# Side-chain changes in a minibinder against glutaredoxin

The target is glutaredoxin from Bacillales.

Target sequence: MAEVNVILWSREGCQACRQTKAYLKEKGYAYSNIDVEGKDFLRDVLELKYGIRHVPVIEIGRDGVYEAVLDGDPNRIEALLAGYRTEGKPAGV

Starting binder: SEKEHIARSLTDVAARALRKEKGGKKVSEKEVEEFLVRKFPSADDEMKALFKSVAKSVVARHNN

All the structures and binding effects described here are predicted by computation, and none has been measured.

1. Q: If the binder's histidine 5 becomes leucine, is the predicted complex more or less stable? A: About equally stable. In the first helix, His5 rests against the target's Ile7 and Tyr66 and hydrogen-bonds to its Glu59. Leucine cannot make that bond and only grazes target Ser32 and Tyr66. New contacts elsewhere on the helix, with target Asp63, Gly64 and Tyr66, may offset the loss. The starting binder remains the working design, on which each candidate is built until one improves on it.

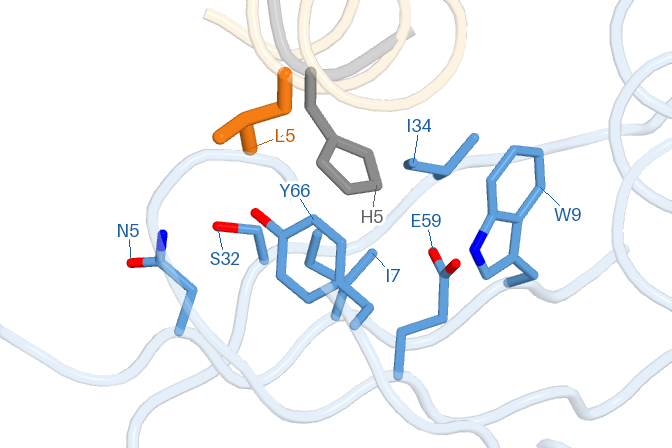
Histidine 5 to leucine near target Ile7, Ser32, Glu59 and Tyr66, with the old side chain gray, the new one orange and target residues blue. Dashes in these pictures mark polar contacts in a single prediction; the discussion ignores those that don't recur across predictions.

2. Q: Does histidine 5 to arginine improve recognition of the target? A: No, predicted recognition worsens. Histidine has a defined place beside target Ile7, Glu59 and Tyr66, whereas this candidate cannot be positioned reliably. Arginine might seem a natural partner for Glu59, but its long, charged side chain may suit this partly nonpolar site poorly.

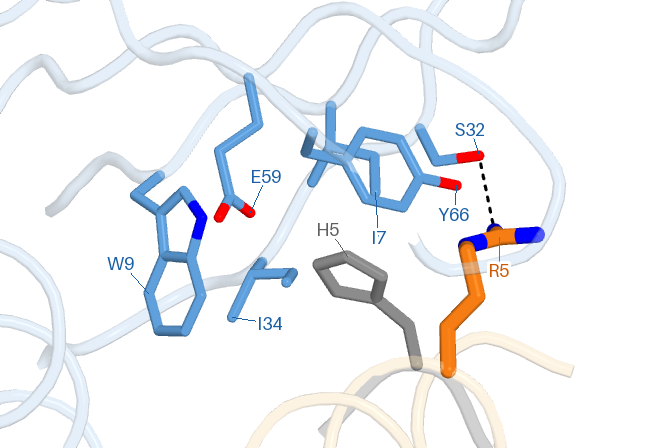
Histidine 5 to arginine, with target Ile7, Glu59 and Tyr66.

3. Q: With arginine 8 changed to glutamate, would the binder hold the target more firmly? A: No, it is expected to hold about as firmly as before. Arg8, in the first helix, has no consistent partner on the target, and glutamate only brushes target Asp63 and Gly64. Reversing the charge probably matters little because the position lies at the edge of the interface.

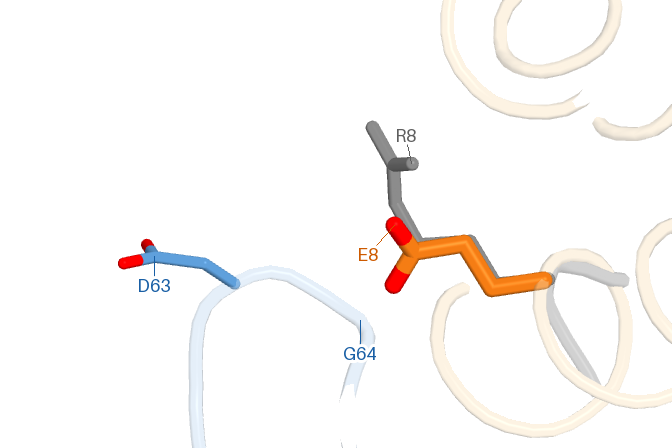
Arginine 8 to glutamate, with target Asp63 and Gly64.

4. Q: Is binding better after changing histidine 5 to lysine? A: No, it is predicted to be worse. No dependable arrangement replaces histidine's contacts with target Ile7, Tyr66 and Glu59. Together with the arginine result, this suggests that a nearby acidic residue is not enough to make a flexible, positive side chain welcome here.

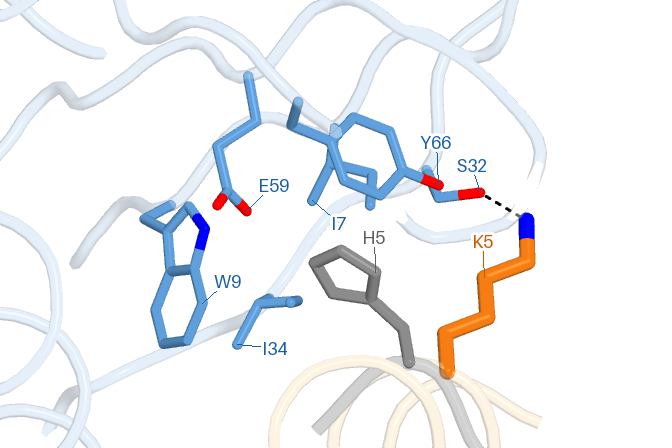
Histidine 5 to lysine, with target Ile7, Glu59 and Tyr66.

5. Q: Is lysine 39 to leucine a gain, a loss or neutral for binding? A: A predicted loss. Lys39, in the binder's second helix, makes only glancing contact with target Leu48. Leucine looks like a reasonable match for that nonpolar neighbor, yet the candidate's placement on the target is uncertain. The contacts do not explain the loss.

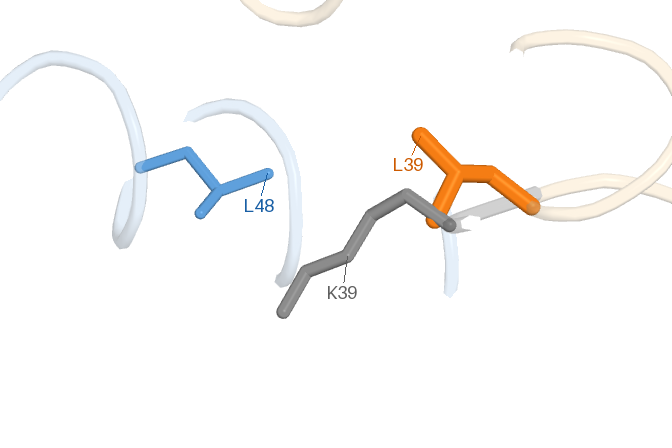
Lysine 39 to leucine, with target Leu48.

6. Q: Does arginine 8 to valine reduce binding? A: No, predicted binding holds. Neither the long, charged arginine nor the short, nonpolar valine keeps a steady contact with the target. As with glutamate, the interface seems to depend little on this side chain. The working design is still the starting binder.

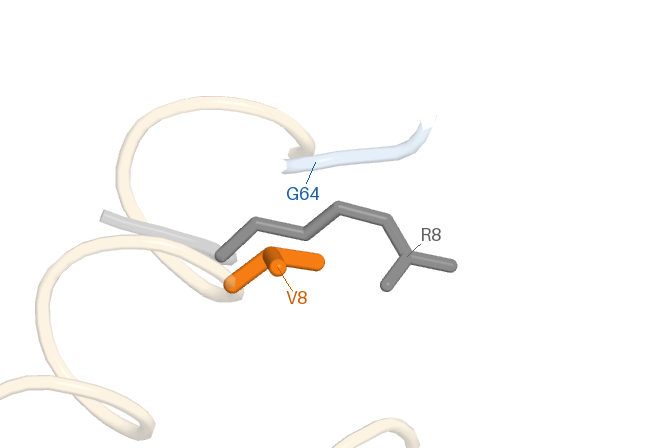
Arginine 8 to valine, with target Gly64.

7. Q: If phenylalanine 40 becomes leucine, is the modelled complex more or less stable? A: More stable. From the loop after the binder's second helix, either residue lies against target Phe41, Asp44 and Leu48. The differences appear in the first helix: Ile6 trades target Leu42 for Trp9 and Val45, Leu10 trades target Phe41 for Lys49, and Val13 leaves target Leu48. The smaller leucine may let the binder settle differently while still covering the same patch. Leu40 enters the working design.

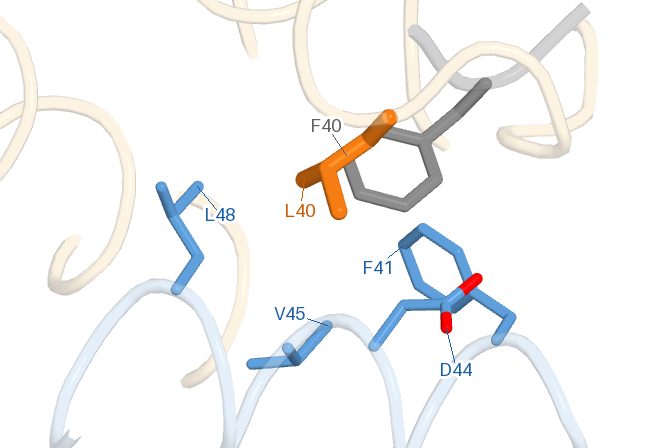
Phenylalanine 40 to leucine, with target Phe41, Asp44, Val45 and Leu48.

8. Q: Does leucine 10 to tyrosine improve recognition of the target? A: No, computed recognition worsens. Leu10, in the first helix, meets target Val45 and Lys49. Tyrosine reaches target Phe41, Asp44, Val45 and Leu48 and hydrogen-bonds to the backbone of Phe41 and Val45. However, binder Ile6 loses target Val45, and binder Lys39 loses target Leu48. The large ring may make its own contacts at the expense of the surrounding fit.

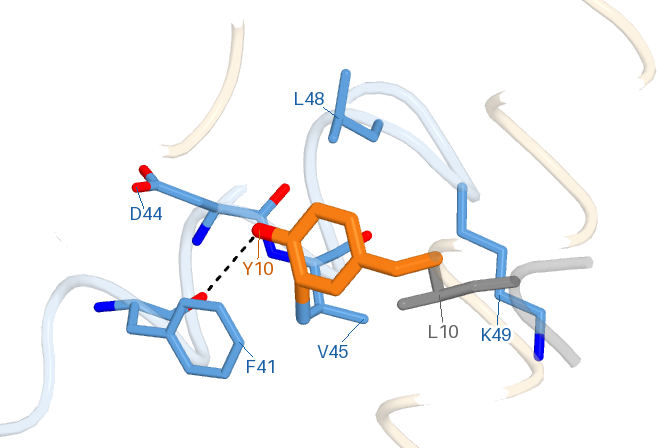
Leucine 10 to tyrosine, with target Phe41, Asp44, Val45, Leu48 and Lys49.

9. Q: Would arginine 61 to tyrosine give the binder a firmer hold? A: No, the predicted hold is about the same. Arg61, in the third helix, only skims target Asp63, Gly64 and Val65 in the working design, and tyrosine finds no lasting partner. Contacts shift elsewhere, but this position appears to contribute little directly. Arg61 stays.

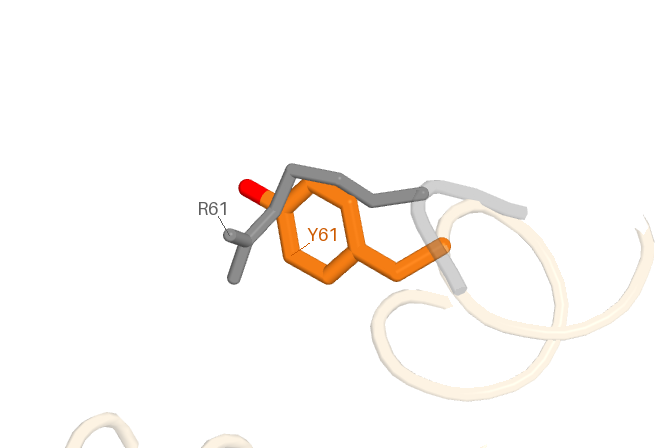
Arginine 61 to tyrosine, with the old binder laid onto the new pose and no target residue close enough to draw.

10. Q: Is binding better after changing isoleucine 6 to methionine? A: No, it is computed to be worse. Ile6, in the first helix, sits against target Trp9 and Val45, while methionine meets target Phe41 instead. Binder Glu2 also loses target Ile34, and binder His5 loses both target Ile7 and the hydrogen bond to Glu59. Isoleucine and methionine are both nonpolar, so the branched shape may be what keeps this end of the helix seated.

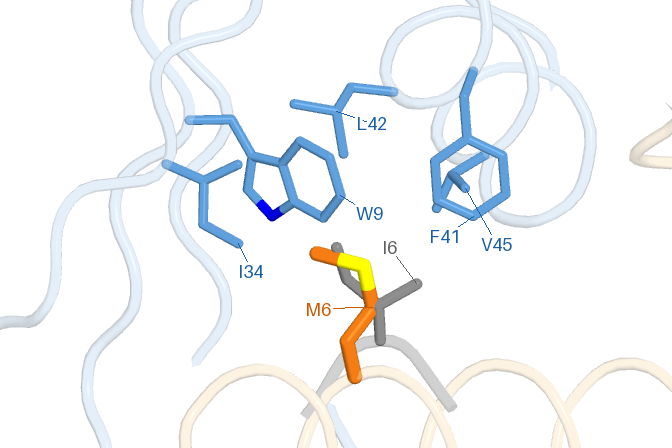
Isoleucine 6 to methionine, with target Trp9, Ile34, Phe41 and Val45.

11. Q: With Leu40 now in the binder, is lysine 39 to leucine a gain, a loss or neutral? A: A large predicted loss. Lys39 now lies against target Leu48, which leucine hardly reaches. Binder Ile6 shifts from target Trp9 and Val45 to Ile34, and binder Leu10 from target Lys49 to Phe41, undoing contacts that arrived with Leu40. Lysine's long hydrocarbon stem may offer a reach that leucine lacks, though its charge could also matter.

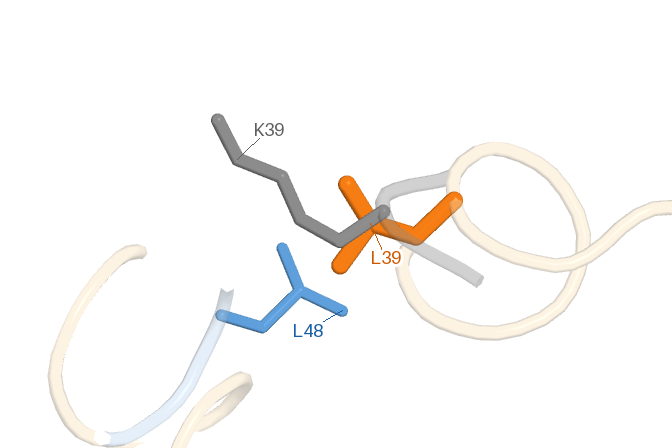
Lysine 39 to leucine in the Leu40 binder, with target Leu48.

12. Q: Does histidine 5 to serine reduce binding? A: Yes, it reduces predicted binding. Serine keeps none of histidine's contacts with target Ile7, Tyr66 and Glu59, and binder Ile6 loses target Trp9 and Val45. Since leucine is tolerated in the starting binder without the hydrogen bond, the likelier problem is that serine is too small to occupy the site.

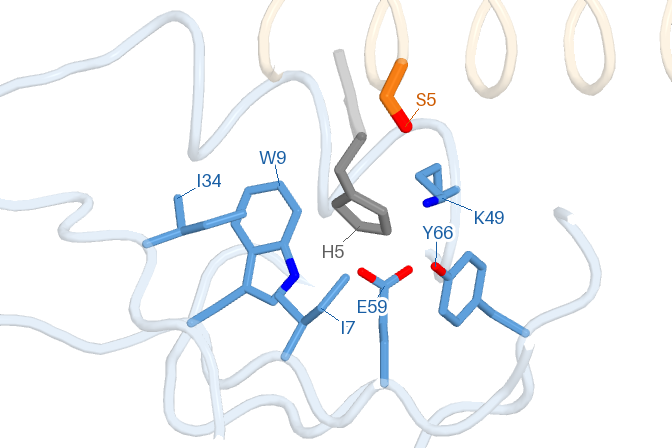
Histidine 5 to serine, with target Ile7, Trp9, Glu59 and Tyr66.

13. Q: If serine 42 becomes tryptophan, is the predicted complex more or less stable? A: Less stable. Ser42, in the same binder loop as Leu40, lightly touches target Phe41 and Asp44. Tryptophan leans on Phe41, but binder Ile6 gives up target Trp9 and Val45 for Leu42, and binder Leu10 loses target Lys49. Making room for so large a ring may disturb the seating of the first helix.

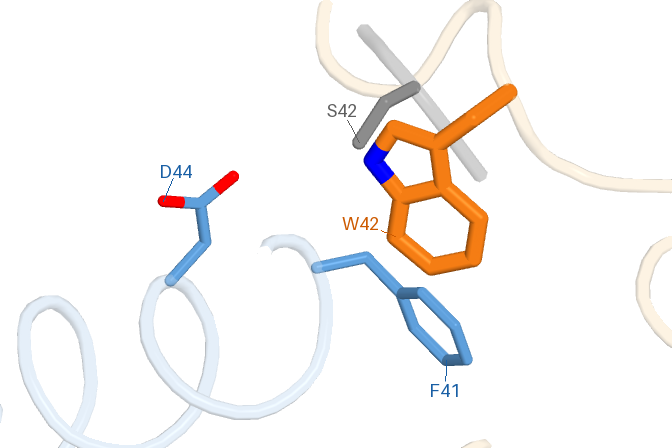
Serine 42 to tryptophan, with target Phe41 and Asp44.

14. Q: Does serine 9 to aspartate improve recognition of the target? A: No, predicted recognition is far worse. Ser9, in the first helix, sits against target Lys49 and hydrogen-bonds to it. Aspartate could in principle form a salt bridge there, but the candidate has no reliable bound arrangement. The site may be too snug for a carboxylate, or the nearby target Glu59 may repel it.

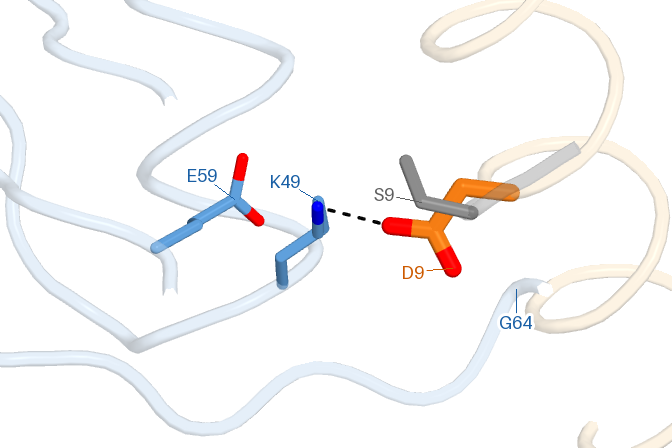
Serine 9 to aspartate, with target Lys49, Glu59 and Gly64.

15. Q: With leucine 10 changed to valine, would the binder hold the target more firmly? A: Yes, it is expected to hold more firmly. Valine keeps the contacts with target Val45 and Lys49 and adds Leu48. Binder Val13 also reaches target Leu48, binder Leu40 reaches target Val45, and binder Arg8 meets target Gly64. A compact side chain may let the surfaces close together, which also fits the poorer result with tyrosine. Val10 joins Leu40 in the working design.

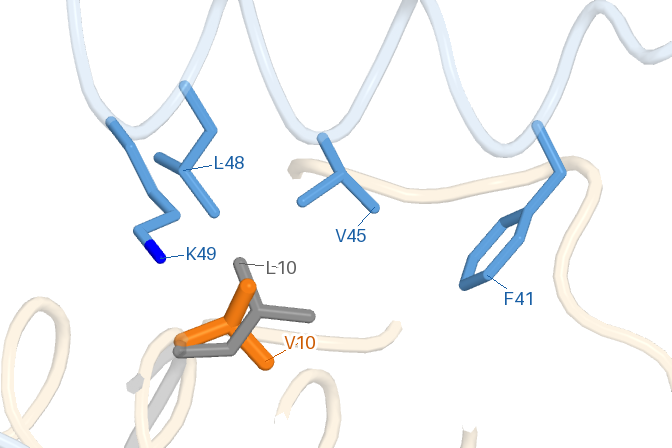
Leucine 10 to valine, with target Val45, Leu48 and Lys49.

16. Q: Is binding better after changing arginine 8 to proline? A: No, modelled binding is worse. Arg8 now touches target Gly64, and proline has no steady contact with the target. Because glutamate and valine are tolerated here in the starting binder, the backbone is a likelier cause than the lost contact. Proline lacks the amide hydrogen used in helical hydrogen bonds and may distort the first helix.

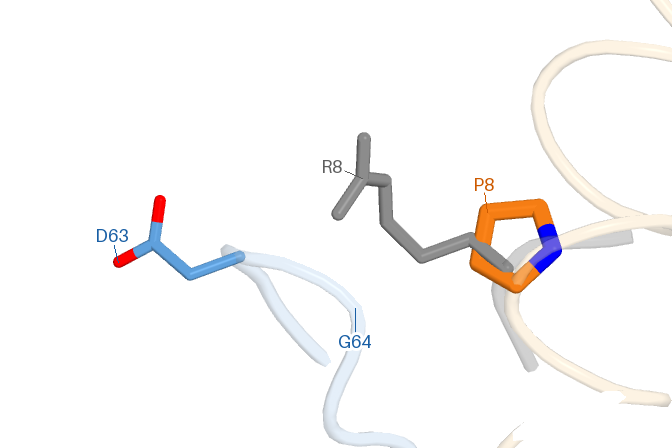
Arginine 8 to proline, with target Asp63 and Gly64.

17. Q: Is leucine 40 to histidine a gain, a loss or neutral for binding? A: A large predicted loss. Leu40 spans target Phe41, Asp44, Val45 and Leu48, whereas histidine retains only Phe41. The effect spreads to the first helix, where Glu2 loses target Ile34 and Ile6 loses target Trp9. A polar ring probably suits this largely nonpolar patch much less well than leucine does.

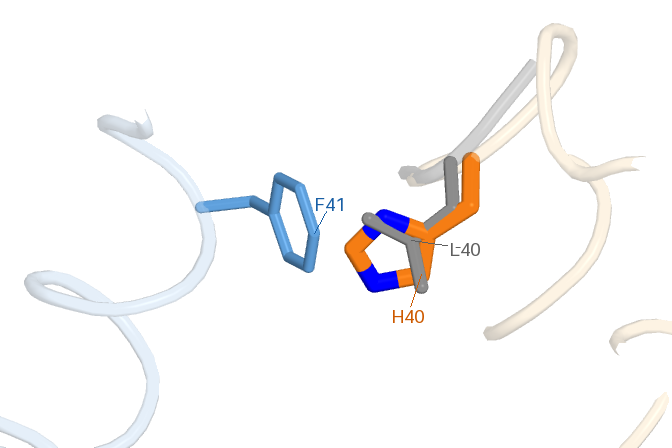
Leucine 40 to histidine, with target Phe41 and the old binder laid onto the new pose.

18. Q: Does serine 42 to lysine reduce binding? A: No, it increases predicted binding. In the current working design, Ser42 hydrogen-bonds to target Asp44. Lysine instead lies along target Asp40 and forms a salt bridge with it, while binder Arg8 slips away from target Gly64. A flexible, positive side chain appears to suit this acidic edge, where tryptophan offers bulk without charge. Lys42 is carried forward with Val10 and Leu40.

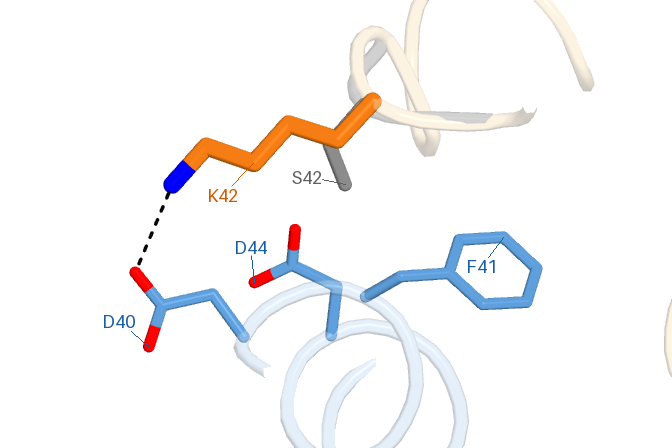
Serine 42 to lysine, with target Asp40, Phe41 and Asp44.

19. Q: If glutamate 2 becomes leucine, is the computed complex more or less stable? A: More stable. Glu2, at the start of the first helix, rests on target Ile34. Leucine keeps that contact and extends to target Ile7 and Ser32, and binder Ile6 now meets Ile34 as well. The isoleucines on these target strands probably favor a nonpolar partner over a charged one. Leu2 enters the working design.

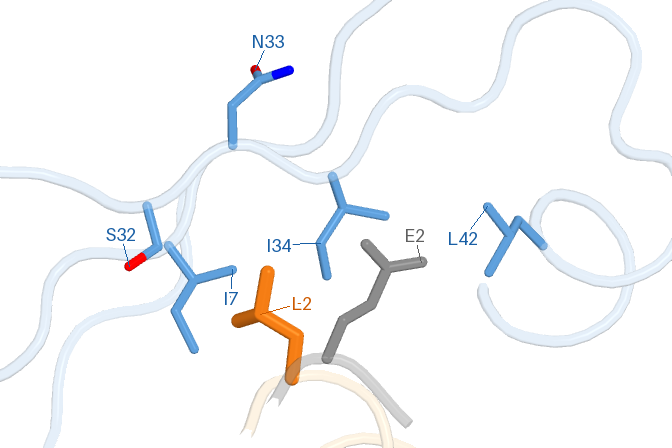
Glutamate 2 to leucine, with target Ile7, Ser32 and Ile34.

The best design overall combines glutamate 2 to leucine, leucine 10 to valine, phenylalanine 40 to leucine and serine 42 to lysine. Its predicted binding is far better than the starting binder's, and its interface is modelled with confidence.

Final binder: SLKEHIARSVTDVAARALRKEKGGKKVSEKEVEEFLVRKLPKADDEMKALFKSVAKSVVARHNN

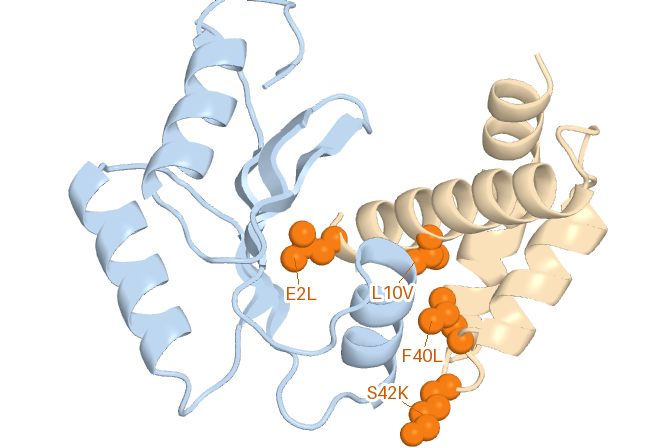
The whole final complex, with the target pale blue, the binder pale orange and the side chains that differ from the start as orange spheres.

Against this target, the predictions favor a mostly nonpolar face built from the binder's first helix and the loop after its second. Leu2 and Ile6 cover the target's strands around Ile7, Trp9 and Ile34. Binder Val10, Val13 and Leu40 cover the helical patch formed by target Phe41, Val45, Leu48 and Lys49. Around them, binder Phe35 and Lys39 meet target Leu48, and binder Ala43 and Met47 meet target Phe41. Modest, branched side chains fare best among those tried: leucine at binder positions 2 and 40, isoleucine at 6 and valine at 10.

The favored polar pairings are binder Ser9 with target Lys49 and binder Lys42 with target Asp40. Binder position 5 accepts either histidine, which bonds to target Glu59, or leucine. Positions 8 and 61 appear to allow some freedom.

In the binder, the predictions disfavor large aromatic rings at 10 and 42, methionine at 6, proline at 8, and arginine, lysine or serine at 5. They weigh most heavily against aspartate at 9, leucine in place of Lys39 and histidine at 40.